Substitutions in a nanobody directed at the molybdopterin synthase sulfur carrier subunit

Target, the molybdopterin synthase sulfur carrier subunit: MQQSIQIKIESFGAIEKLLPQNLSIVCPANILVKDVLDQIVTLHPECTQAMEKCACAIEDNVITRQSALNQPCTLVLLSPVAGG

Starting binder, a nanobody (VHH) of 124 residues: EVQLLESGGGEVQPGGSLRLSCAASGFTFSNTRASWYRQAPGKQREWVSTILVLDYTKYAESVKGRFTISRDNAKNTLYLQMSSLRAEDTAVYYCAKTGGSNNRVYDEEGYSYWGQGTLVTVKP

A model of the two together, with the target as the first chain:
Amino acid sequence: MQQSIQIKIESFGAIEKLLPQNLSIVCPANILVKDVLDQIVTLHPECTQAMEKCACAIEDNVITRQSALNQPCTLVLLSPVAGG
Amino acid sequence: EVQLLESGGGEVQPGGSLRLSCAASGFTFSNTRASWYRQAPGKQREWVSTILVLDYTKYAESVKGRFTISRDNAKNTLYLQMSSLRAEDTAVYYCAKTGGSNNRVYDEEGYSYWGQGTLVTVKP
């Protein structure tokens, strides 16, 4: 039986207004960050463009979309603000 | 050891401005999640603002547009510039640093290091 983990989503920048404040995703352990982002876009298609530009972080570390998540965590989405 | 020292509190009139500082030792603020919280008499401590990696910022709705969080990495100091102060901003303001949290930025339990606070009083 594959373990399920809860991933809390915290968003900053342009994407913040496009996602609920308390968004969480329940998914299998060892899920790739990119797959979590795909689930978010499926649930909230209006964030698609902003999501394409996001960097991702856990705690104080920027991570890649190829990173695997294997325990409950808060995934931080860092979306650029338009035009600087 | 990690230490956080707030300063800059005092009394102001409504509409006034103050700049709070939080000097850090035992760690560096650069790319570290750090927040300001405040606690009014008789109320629970509430989140005010957070600065994150790459200097992304977020603010509580009640202070958005009036307060600005920033940091100076050369001085290892976190700031809160407060303007258009109102009576409801009266509180003890705390600087806080995460201890490696998997919590949301506004969840107090994700912060392991706290200063002693600095009092801001906005006269009625």
């Amino acid at each position: 039986m594959q373990q399920s983990i809860q991933i809390k989503i915290e968003s900053f920048g342009a994407i913040e207004k496009l996602l609920p404040q308390n968004l969480s995703i329940v998914c299998p352990a060892n899920i790739l960050v990119k797959d979590v982002l795909d689930q978010i876009v499926t649930l909230h298609p209006e964030c698609t463009q902003a999501m394409e530009k996001c960097a991702c972080a856990i705690e104080d570390n920027v991570i890649t979309r190829q990173s695997a998540l294997n325990q409950p965590c808060t995934l931080v989405l860092l979306s650029p603000v338009a035009g600087g | 050891e990690v230490q956080l020292l707030e300063s800059g509190g005092g009394e102001v009139q409504p509409g006034g401005s103050l700049r709070l500082s939080c000097a850090a030792s035992g760690f560096t603020f650069s790319n570290t999640r750090a927040s300001w919280y405040r606690q009014a008499p008789g109320k629970q401590r509430e989140w005010v603002s957070t600065i994150l990696v790459l200097d992304y910022t977020k603010y509580a709705e009640s202070v958005k547009g009036r307060f600005t969080i920033s940091r100076d990495n050369a001085k290892n100091t976190l700031y809160l510039q407060m303007s258009s102060l109102r009576a409801e901003d009266t509180a003890v303001y705390y600087c806080a640093k995460t201890g490696g949290s998997n919590n949301r930025v506004y969840d107090e339990e994700g912060y392991s290091y706290w200063g002693q606070g600095t009092l801001v009083t906005v006269k009625p």

The site spans several target strands and nearby loops. A hydrophobic patch formed by Phe12, Val76 and Leu78 is flanked by the acidic Glu10, Glu16, Glu59 and Asp60, with a polar stretch at Asn22 to Ser24. The binder's CDR2 loop covers the patch, CDR1 meets target Asp60, and CDR3 reaches across target Lys8, Glu10, Asn22 and Thr74.

Numbering runs sequentially along each chain and follows no antibody scheme. All structures and statements about binding come from computation, not experiment. Each step alters the best design so far, called the parent, and is compared with it.

Step 1. Asn103Asp/Arg104Val changes two CDR3 residues. Asn103 only grazes target Lys8 and Thr74, whereas Arg104 lies against Lys8 and Asn22 and hydrogen-bonds to Ser24 and the backbones of Ile9, Asn22 and Leu23. The variant is predicted to bind more weakly and is dropped. It cannot be placed reliably on the target, so its contacts are unknown. Losing the arginine's hydrogen bonds is a plausible cause, although the added acid may contribute.

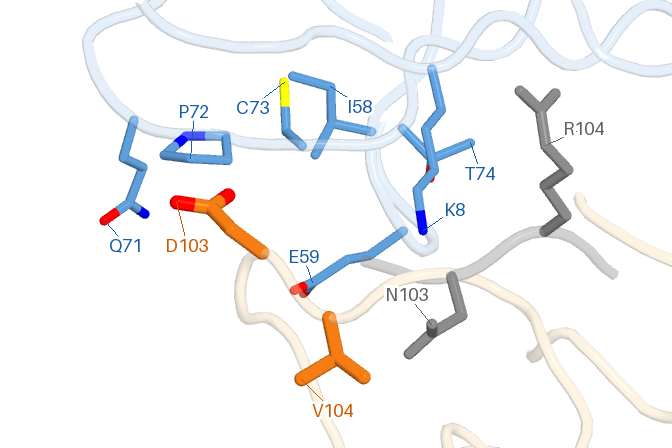
Asn103Asp/Arg104Val laid onto the parent's pose, with old side chains in gray, new ones in orange, and target residues, including Lys8, Glu59 and Thr74, in blue. Each close-up shows one of several predicted models, with close polar atoms joined by dashes; the description keeps to bonds found in a majority of the models.

Step 2. Thr32Ser removes a methyl group from a CDR1 residue in faint contact with target Asp60. Predicted binding is essentially unchanged, and the parent stays. Serine makes the same marginal contact, suggesting that the methyl does little here.

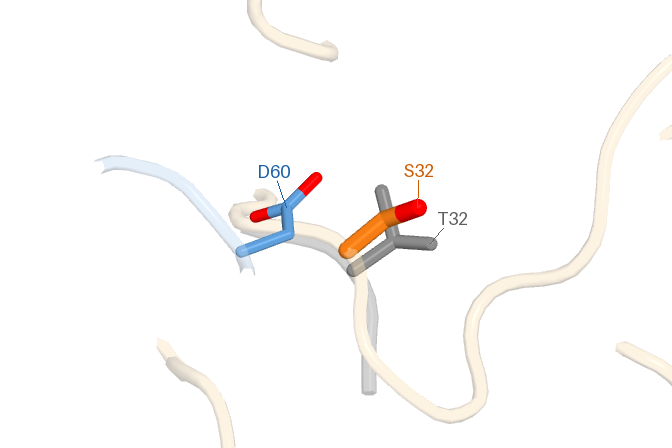
Thr32Ser beside target Asp60.

Step 3. Asn103Ser/Tyr106Arg replaces the asparagine near target Lys8 and Thr74 and a CDR3 tyrosine that hydrogen-bonds to target Asn22. The pair is predicted to stabilize the complex and is carried forward. Ser103 just reaches Thr74, and Arg106 brushes target Gln21 and Asn22 without keeping the hydrogen bond. These contacts do not explain the gain, though an extra positive charge may suit the acidic site.

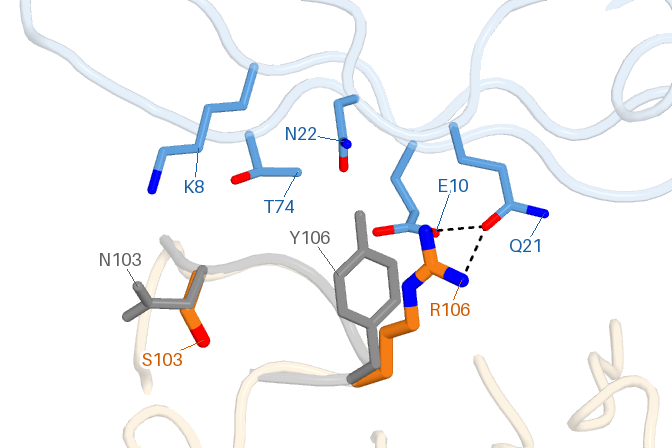
Asn103Ser/Tyr106Arg with target Lys8, Glu10, Gln21, Asn22 and Thr74.

Step 4. Thr57Tyr/Thr98Ser exchanges two peripheral threonines, one in CDR2 near target Phe12 and one in CDR3 near target Asp60. The variant is predicted to bind more tightly and becomes the parent. Tyr57 still only skims Phe12, while Ser98 hydrogen-bonds to target Glu59. Elsewhere, binder Leu52 leaves target Val76, and Arg104 loses its bond to Ile9. The new hydrogen bond may help, but the two substitutions cannot be separated.

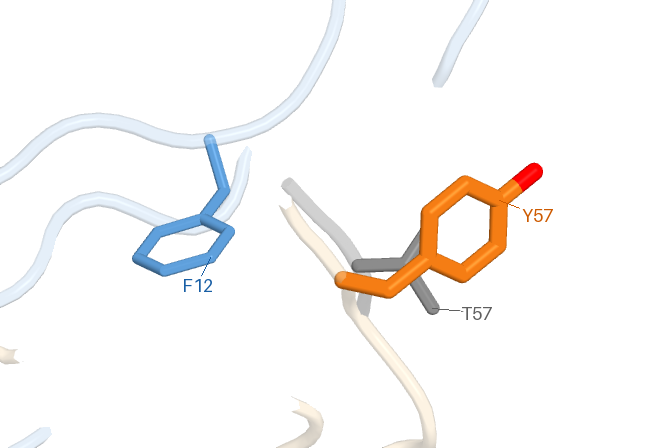
Thr57Tyr beside target Phe12.

Step 5. Tyr56Phe/Lys58Leu removes two polar groups from CDR2. Tyr56 rests on target Phe12, Leu78 and Ser79 and hydrogen-bonds to the Ser79 backbone. Lys58 lies against target Phe12, forms salt bridges with Glu10 and Glu16, and bonds to the Ser11 backbone. The combination is predicted to destabilize the complex and is not kept. Phe56 retains only Leu78, while Leu58 touches Phe12 and Leu78. Hydrophobic contact probably fails to repay the lost salt bridges and hydrogen bonds.

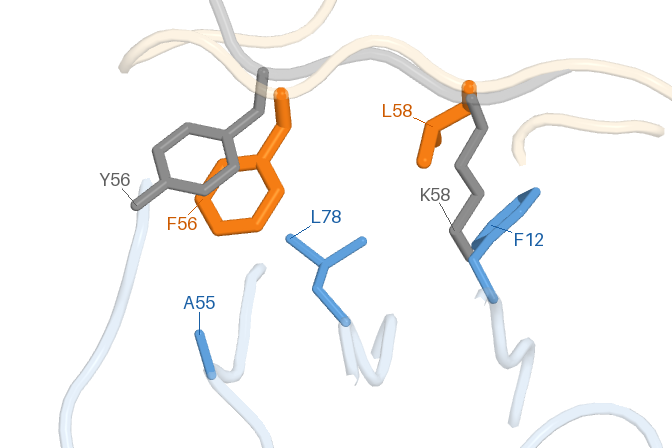
Tyr56Phe/Lys58Leu with target Phe12, Ala55 and Leu78, the parent laid onto the new pose.

Step 6. Leu52Val shortens a CDR2 side chain that sits against target Phe12. This variant is predicted to bind much more tightly and is the new parent. Val52 keeps the Phe12 contact, binder Leu54 now meets target Leu78, and Arg104 regains its bond to Ile9. The smaller residue may let the loop settle better on the hydrophobic patch. The gain comes despite the loss of hydrogen bonds to target Ser79 and Glu59 and of a contact with Val62, so these appear dispensable.

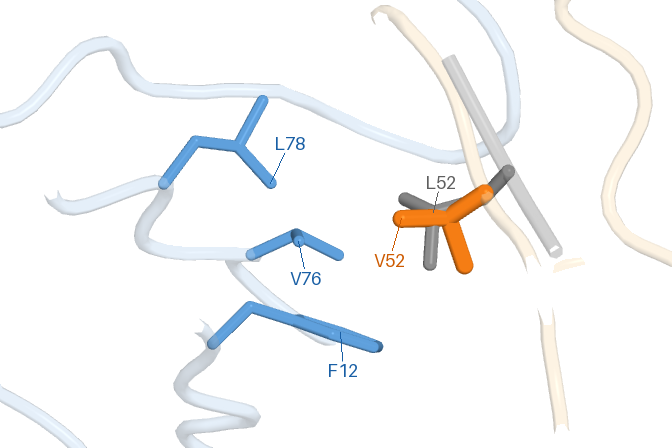
Leu52Val with target Phe12, Val76 and Leu78.

Step 7. Thr32Ser/Ser103Asn alters two lightly engaged residues, the first near target Asp60 and the second near Lys8 and Thr74. The complex is predicted to be about as stable as before, so the parent stands. Ser32 remains marginal, and the Asn103 backbone forms a hydrogen bond to Thr74 that brings no evident benefit.

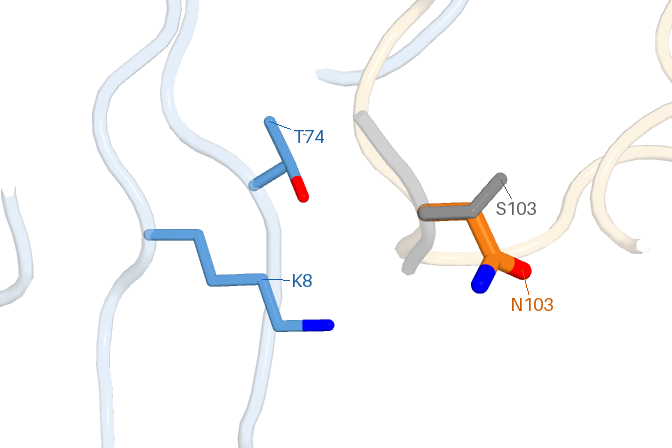
Ser103Asn with target Lys8 and Thr74.

Step 8. Thr32Ser/Ala34Leu/Tyr56Phe/Ser103Asn repeats that pair with two additions. Ala34 in CDR1 has no lasting target contact, and Tyr56 lies on target Phe12, Leu78 and Ser79. The set is predicted to stabilize the complex, and all four substitutions are kept. Phe56 extends the ring's contacts to target Gly13 and Pro80, while the other three touch little or nothing. With its hydrogen bond already gone, the tyrosine hydroxyl may have hindered a close fit, but Leu34 could also act from within the binder.

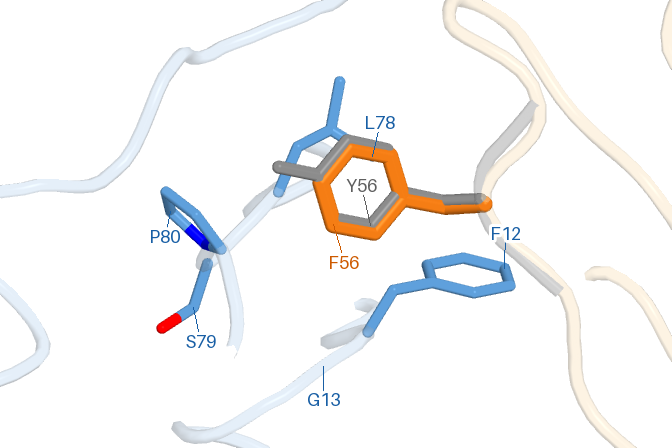
Tyr56Phe with target Phe12, Gly13, Leu78, Ser79 and Pro80.

Step 9. Val52Ala/Val53Leu/Phe56Trp/Val105Ser changes that ring and three valines. Val52 touches target Phe12, Val53 touches Asp60, and Val105 in CDR3 lies against Glu10 and Phe12. The variant is predicted to bind much more weakly and is discarded. Ala52 and Trp56 keep their predecessors' partners, Leu53 spreads to target Ala57, Asn61 and Leu78, and Ser105 trades its packing for another hydrogen bond to Glu10. Binder Leu54 loses target Val62 and Leu78, and binder Arg33 gives up its backbone bond to Asp60 while pairing with Glu10. Disturbed hydrophobic packing is a likely cause, though no single substitution can be blamed.

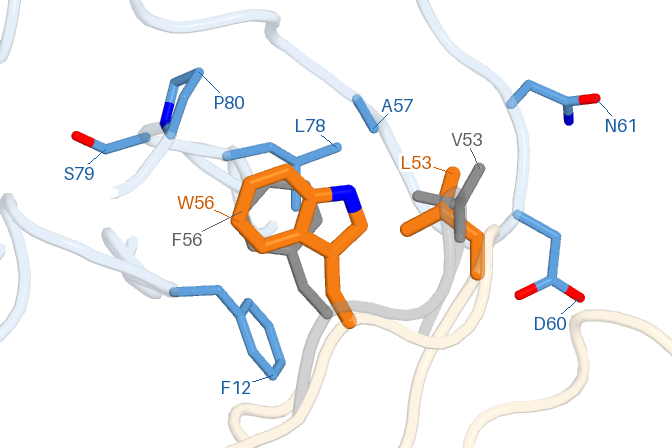
Val53Leu/Phe56Trp with target residues including Phe12, Asp60, Asn61, Leu78 and Pro80.

Step 10. Ser32Asn/Lys58Ile replaces the serine near target Asp60 and the lysine that bridges target Glu10 and Glu16. It is predicted to destabilize the complex greatly, and the parent is retained. Asn32 gains a hydrogen bond to Asp60. Ile58 still lies against target Phe12 and Glu16 but cannot form the salt bridges or the bond to Ser11, a loss that probably outweighs anything gained in CDR1.

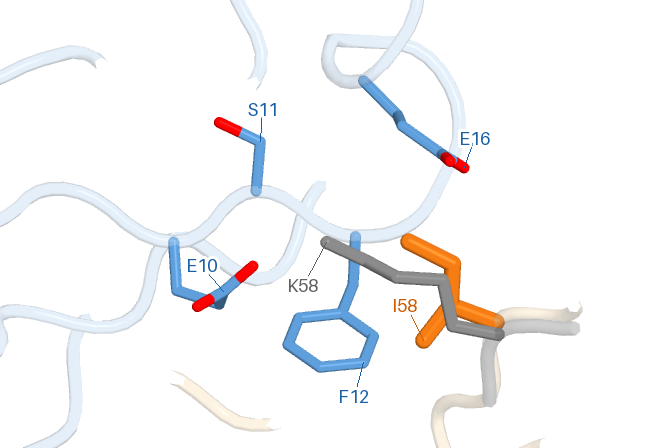
Lys58Ile with target Glu10, Ser11, Phe12 and Glu16.

Step 11. Asn102Asp/Arg104Ser makes CDR3 more negative. Asn102 rests against target Pro72 and Cys73 and hydrogen-bonds to Lys8 and Cys73, while Arg104 bonds to target Ile9 and Asn22 through Ser24. Weaker binding is predicted, and the pair is dropped. Asp102 makes only a backbone bond to target Thr74, and Ser104 bonds to Glu10. Serine seems too short to replace the arginine's network, and aspartate may be unwelcome near the target's acids.

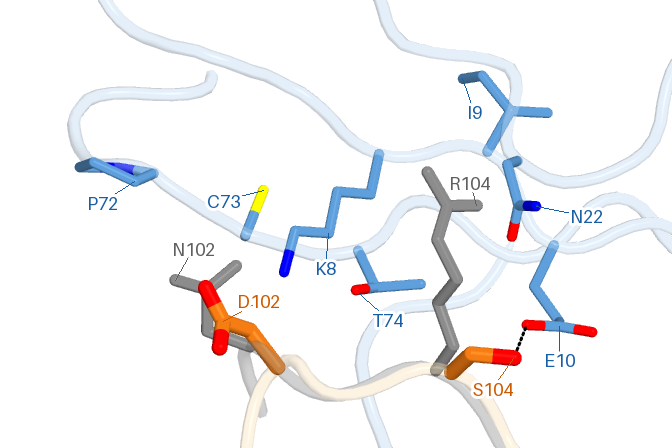
Asn102Asp/Arg104Ser with target residues including Lys8, Glu10, Asn22, Cys73 and Thr74.

Step 12. Val52Leu/Val53Ile/Ser101Thr/Asn103Ser makes four conservative changes. The valines touch target Phe12 and Asp60, Ser101 contacts target Glu59 and pairs backbone to backbone with Thr74, and Asn103 grazes Thr74. The variant is predicted to bind more weakly and is set aside. Leu52 keeps Phe12, and Ile53 moves to target Asn61 and Val62. Thr101 loses the backbone pairing, though Ser103 bonds to Thr74. Binder Leu54 leaves target Val62 and Leu78, consistent with step 6, but the extra bulk at 53 or 101 may matter as much as that at 52.

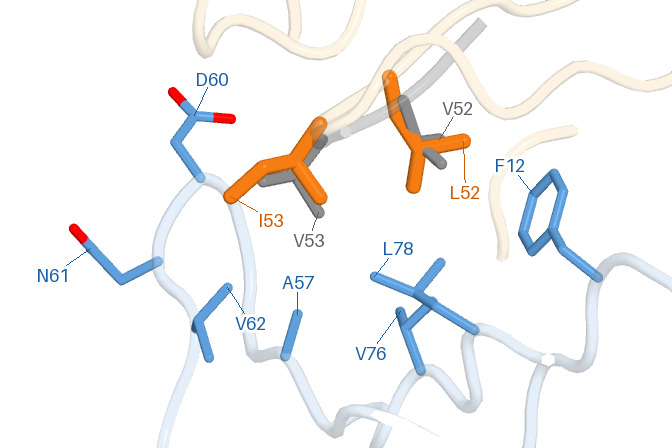
Val52Leu/Val53Ile with target residues including Phe12, Asp60, Asn61, Val62 and Leu78.

Step 13. Asn102Trp/Asn103Tyr puts aromatic rings in place of the asparagines beside target Lys8 and Pro72 through Thr74. Predicted binding stays about level, and neither substitution is adopted. Trp102 lies across target Gln6, Lys8, Pro72 and Cys73 and bonds through its backbone to Thr74, which Tyr103 scarcely reaches. Broader packing may offset the lost hydrogen bonds of Asn102.

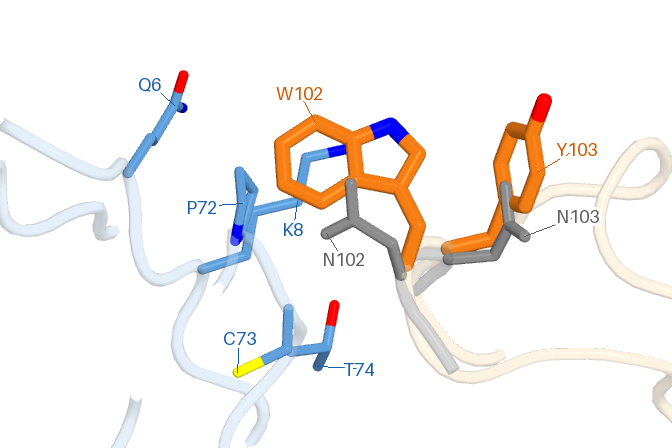
Asn102Trp/Asn103Tyr with target Gln6, Lys8, Pro72, Cys73 and Thr74.

Step 14. Ser32Pro/Arg104Asn changes the serine bordering target Asp60 and the arginine that reaches target Ile9 and Asn22 through Ser24. The variant is predicted to bind far more weakly and is not kept. Pro32 stays marginal, and Asn104 bonds only to target Glu10. As in step 11, a short polar residue appears unable to stand in for arginine, although proline may also strain CDR1.

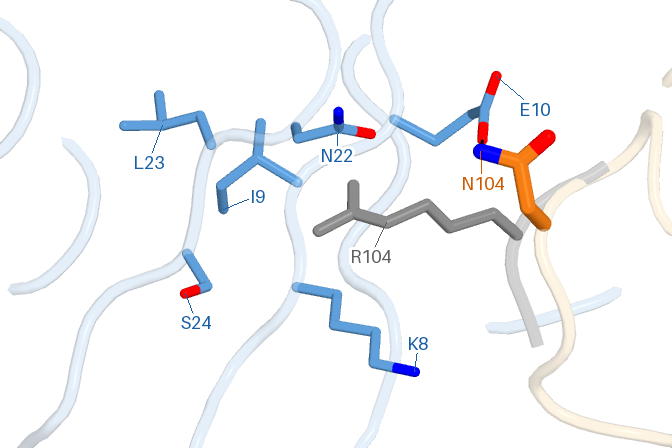
Arg104Asn with target Lys8, Ile9, Glu10, Asn22, Leu23 and Ser24.

Step 15. Lys58Tyr alone replaces the lysine that engages target Glu10, Ser11, Phe12 and Glu16. It is predicted to destabilize the complex severely, so lysine stays. Tyr58 lies on target Phe12, Gly13 and Leu78 and bonds to the Ser79 backbone, while binder Val52 and Phe56 both lose Phe12. The ring apparently forfeits the charge pairing and also competes with its neighbors for the hydrophobic patch.

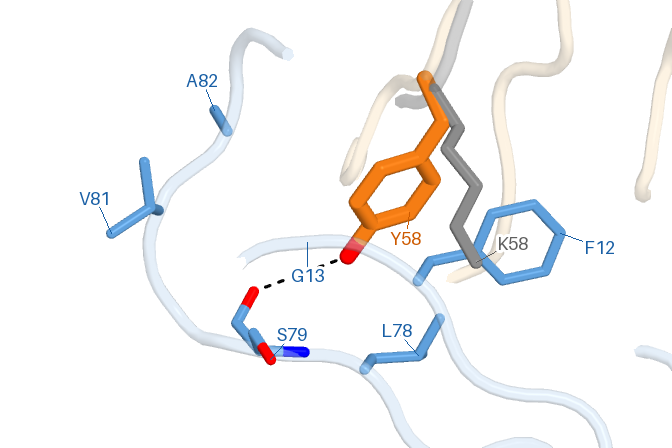
Lys58Tyr with target residues including Phe12, Gly13, Leu78 and Ser79, the parent laid onto the new pose.

Step 16. Asn102Asp/Asn103Gly replaces one asparagine that contacts target Lys8, Pro72 and Cys73 and another that brushes Thr74. The variant is predicted to bind more weakly, leaving the parent in place. Neither new residue holds a steady contact, and the binder shifts. Its Lys58 loses the salt bridge to target Glu16, while its Arg33 gains one to Glu10. The negative charge, the flexibility of glycine, or both may unseat CDR3.

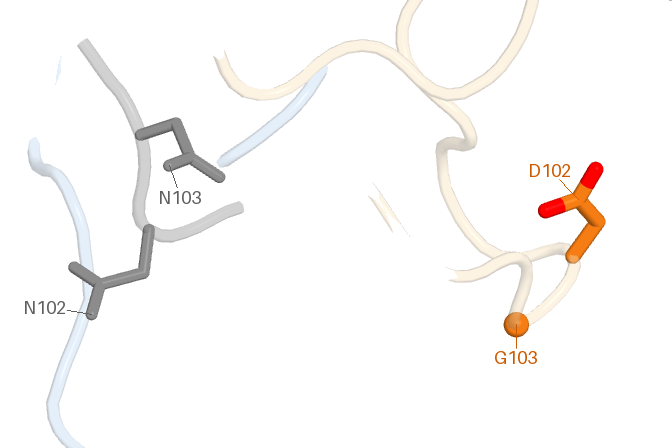
Asn102Asp/Asn103Gly with the parent laid onto the new pose and no target residue near enough to draw.

Step 17. Phe56Leu/Val105Pro changes the ring spanning target Phe12, Gly13 and Leu78 through Pro80, and the valine that touches Phe12 and bonds through its backbone to Glu10. The pair is predicted to destabilize the complex and is dropped. Leu56 reaches only Phe12 and Leu78. Pro105 keeps the valine's packing but loses the hydrogen bond, as expected of a residue with no amide hydrogen. Either loss could account for the result.

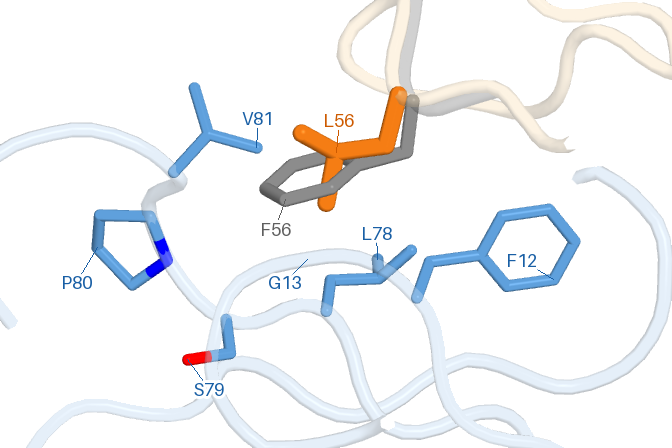
Phe56Leu with target Phe12, Gly13 and Leu78 through Val81.

Step 18. Ser32Lys places a positive charge where serine lightly touches target Asp60. No appreciable change in binding is predicted, and serine is retained. Lys32 leans on Asp60 without forming a salt bridge, which suggests that merely bringing opposite charges close adds little at this edge.

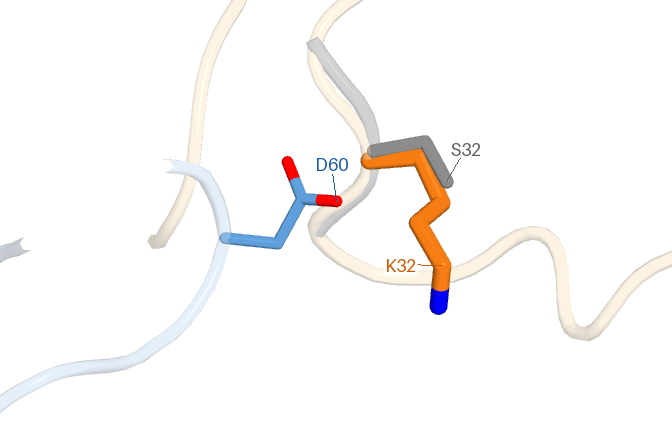
Ser32Lys beside target Asp60.

Step 19. Phe56Thr puts a small polar residue in place of the ring that covers target Phe12, Gly13 and Leu78 through Pro80. The variant is predicted to bind more weakly and is not adopted. Thr56 keeps Phe12 and Leu78 but loses Gly13, Ser79 and Pro80, so reduced coverage of this surface is the likely cause.

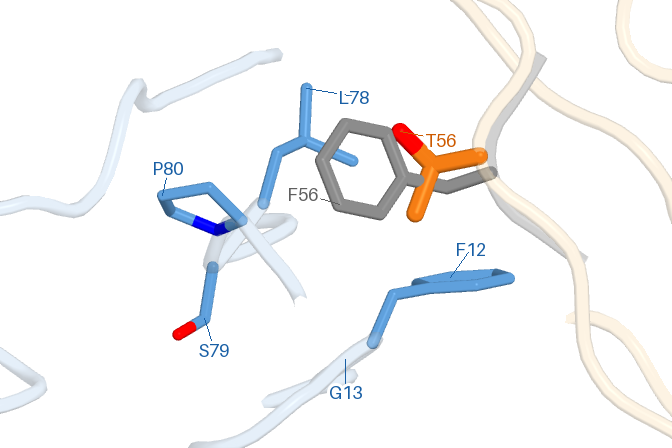
Phe56Thr with target Phe12, Gly13, Leu78, Ser79 and Pro80.

The best design of the series is the parent set in step 8, which is predicted to bind much more tightly than the starting binder. It carries Thr32Ser/Ala34Leu/Leu52Val/Tyr56Phe/Thr57Tyr/Thr98Ser/Tyr106Arg, with position 103 back at asparagine.

Final binder: EVQLLESGGGEVQPGGSLRLSCAASGFTFSNSRLSWYRQAPGKQREWVSTIVVLDFYKYAESVKGRFTISRDNAKNTLYLQMSSLRAEDTAVYYCAKSGGSNNRVRDEEGYSYWGQGTLVTVKP

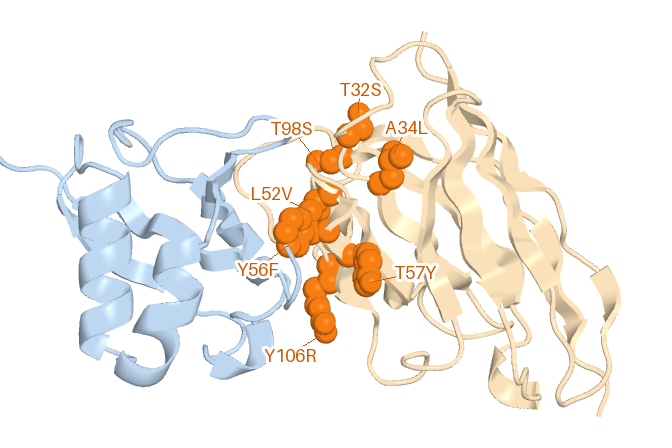
The whole final complex, with the target in pale blue, the binder in pale orange, and side chains that differ from the start as orange spheres.

Against this target, the predictions favor a closely fitted hydrophobic CDR2 together with two long, basic side chains. Binder Lys58 pairs with target Glu10 and Glu16, and binder Arg104 hydrogen-bonds to target Ile9 and Asn22 through Ser24. Every variant lacking either is predicted to bind more weakly, although only the lysine is replaced on its own. Over target Phe12 and Leu78, the preferred binder residues are a compact valine at 52, which seems to let Leu54 reach the surface, and phenylalanine at 56. Combined substitutions also support, less directly, keeping Ser101 and Val105 with their backbone bonds to target Thr74 and Glu10.

Binder positions 32 and 103 tolerate several side chains, and 102 accepts asparagine or tryptophan. The predictions argue against uncharged residues at 58, short ones at 104, leucine at 52 and smaller, nonaromatic residues at 56. They also suggest avoiding aspartate at 102 or 103, though it never appears as a lone substitution.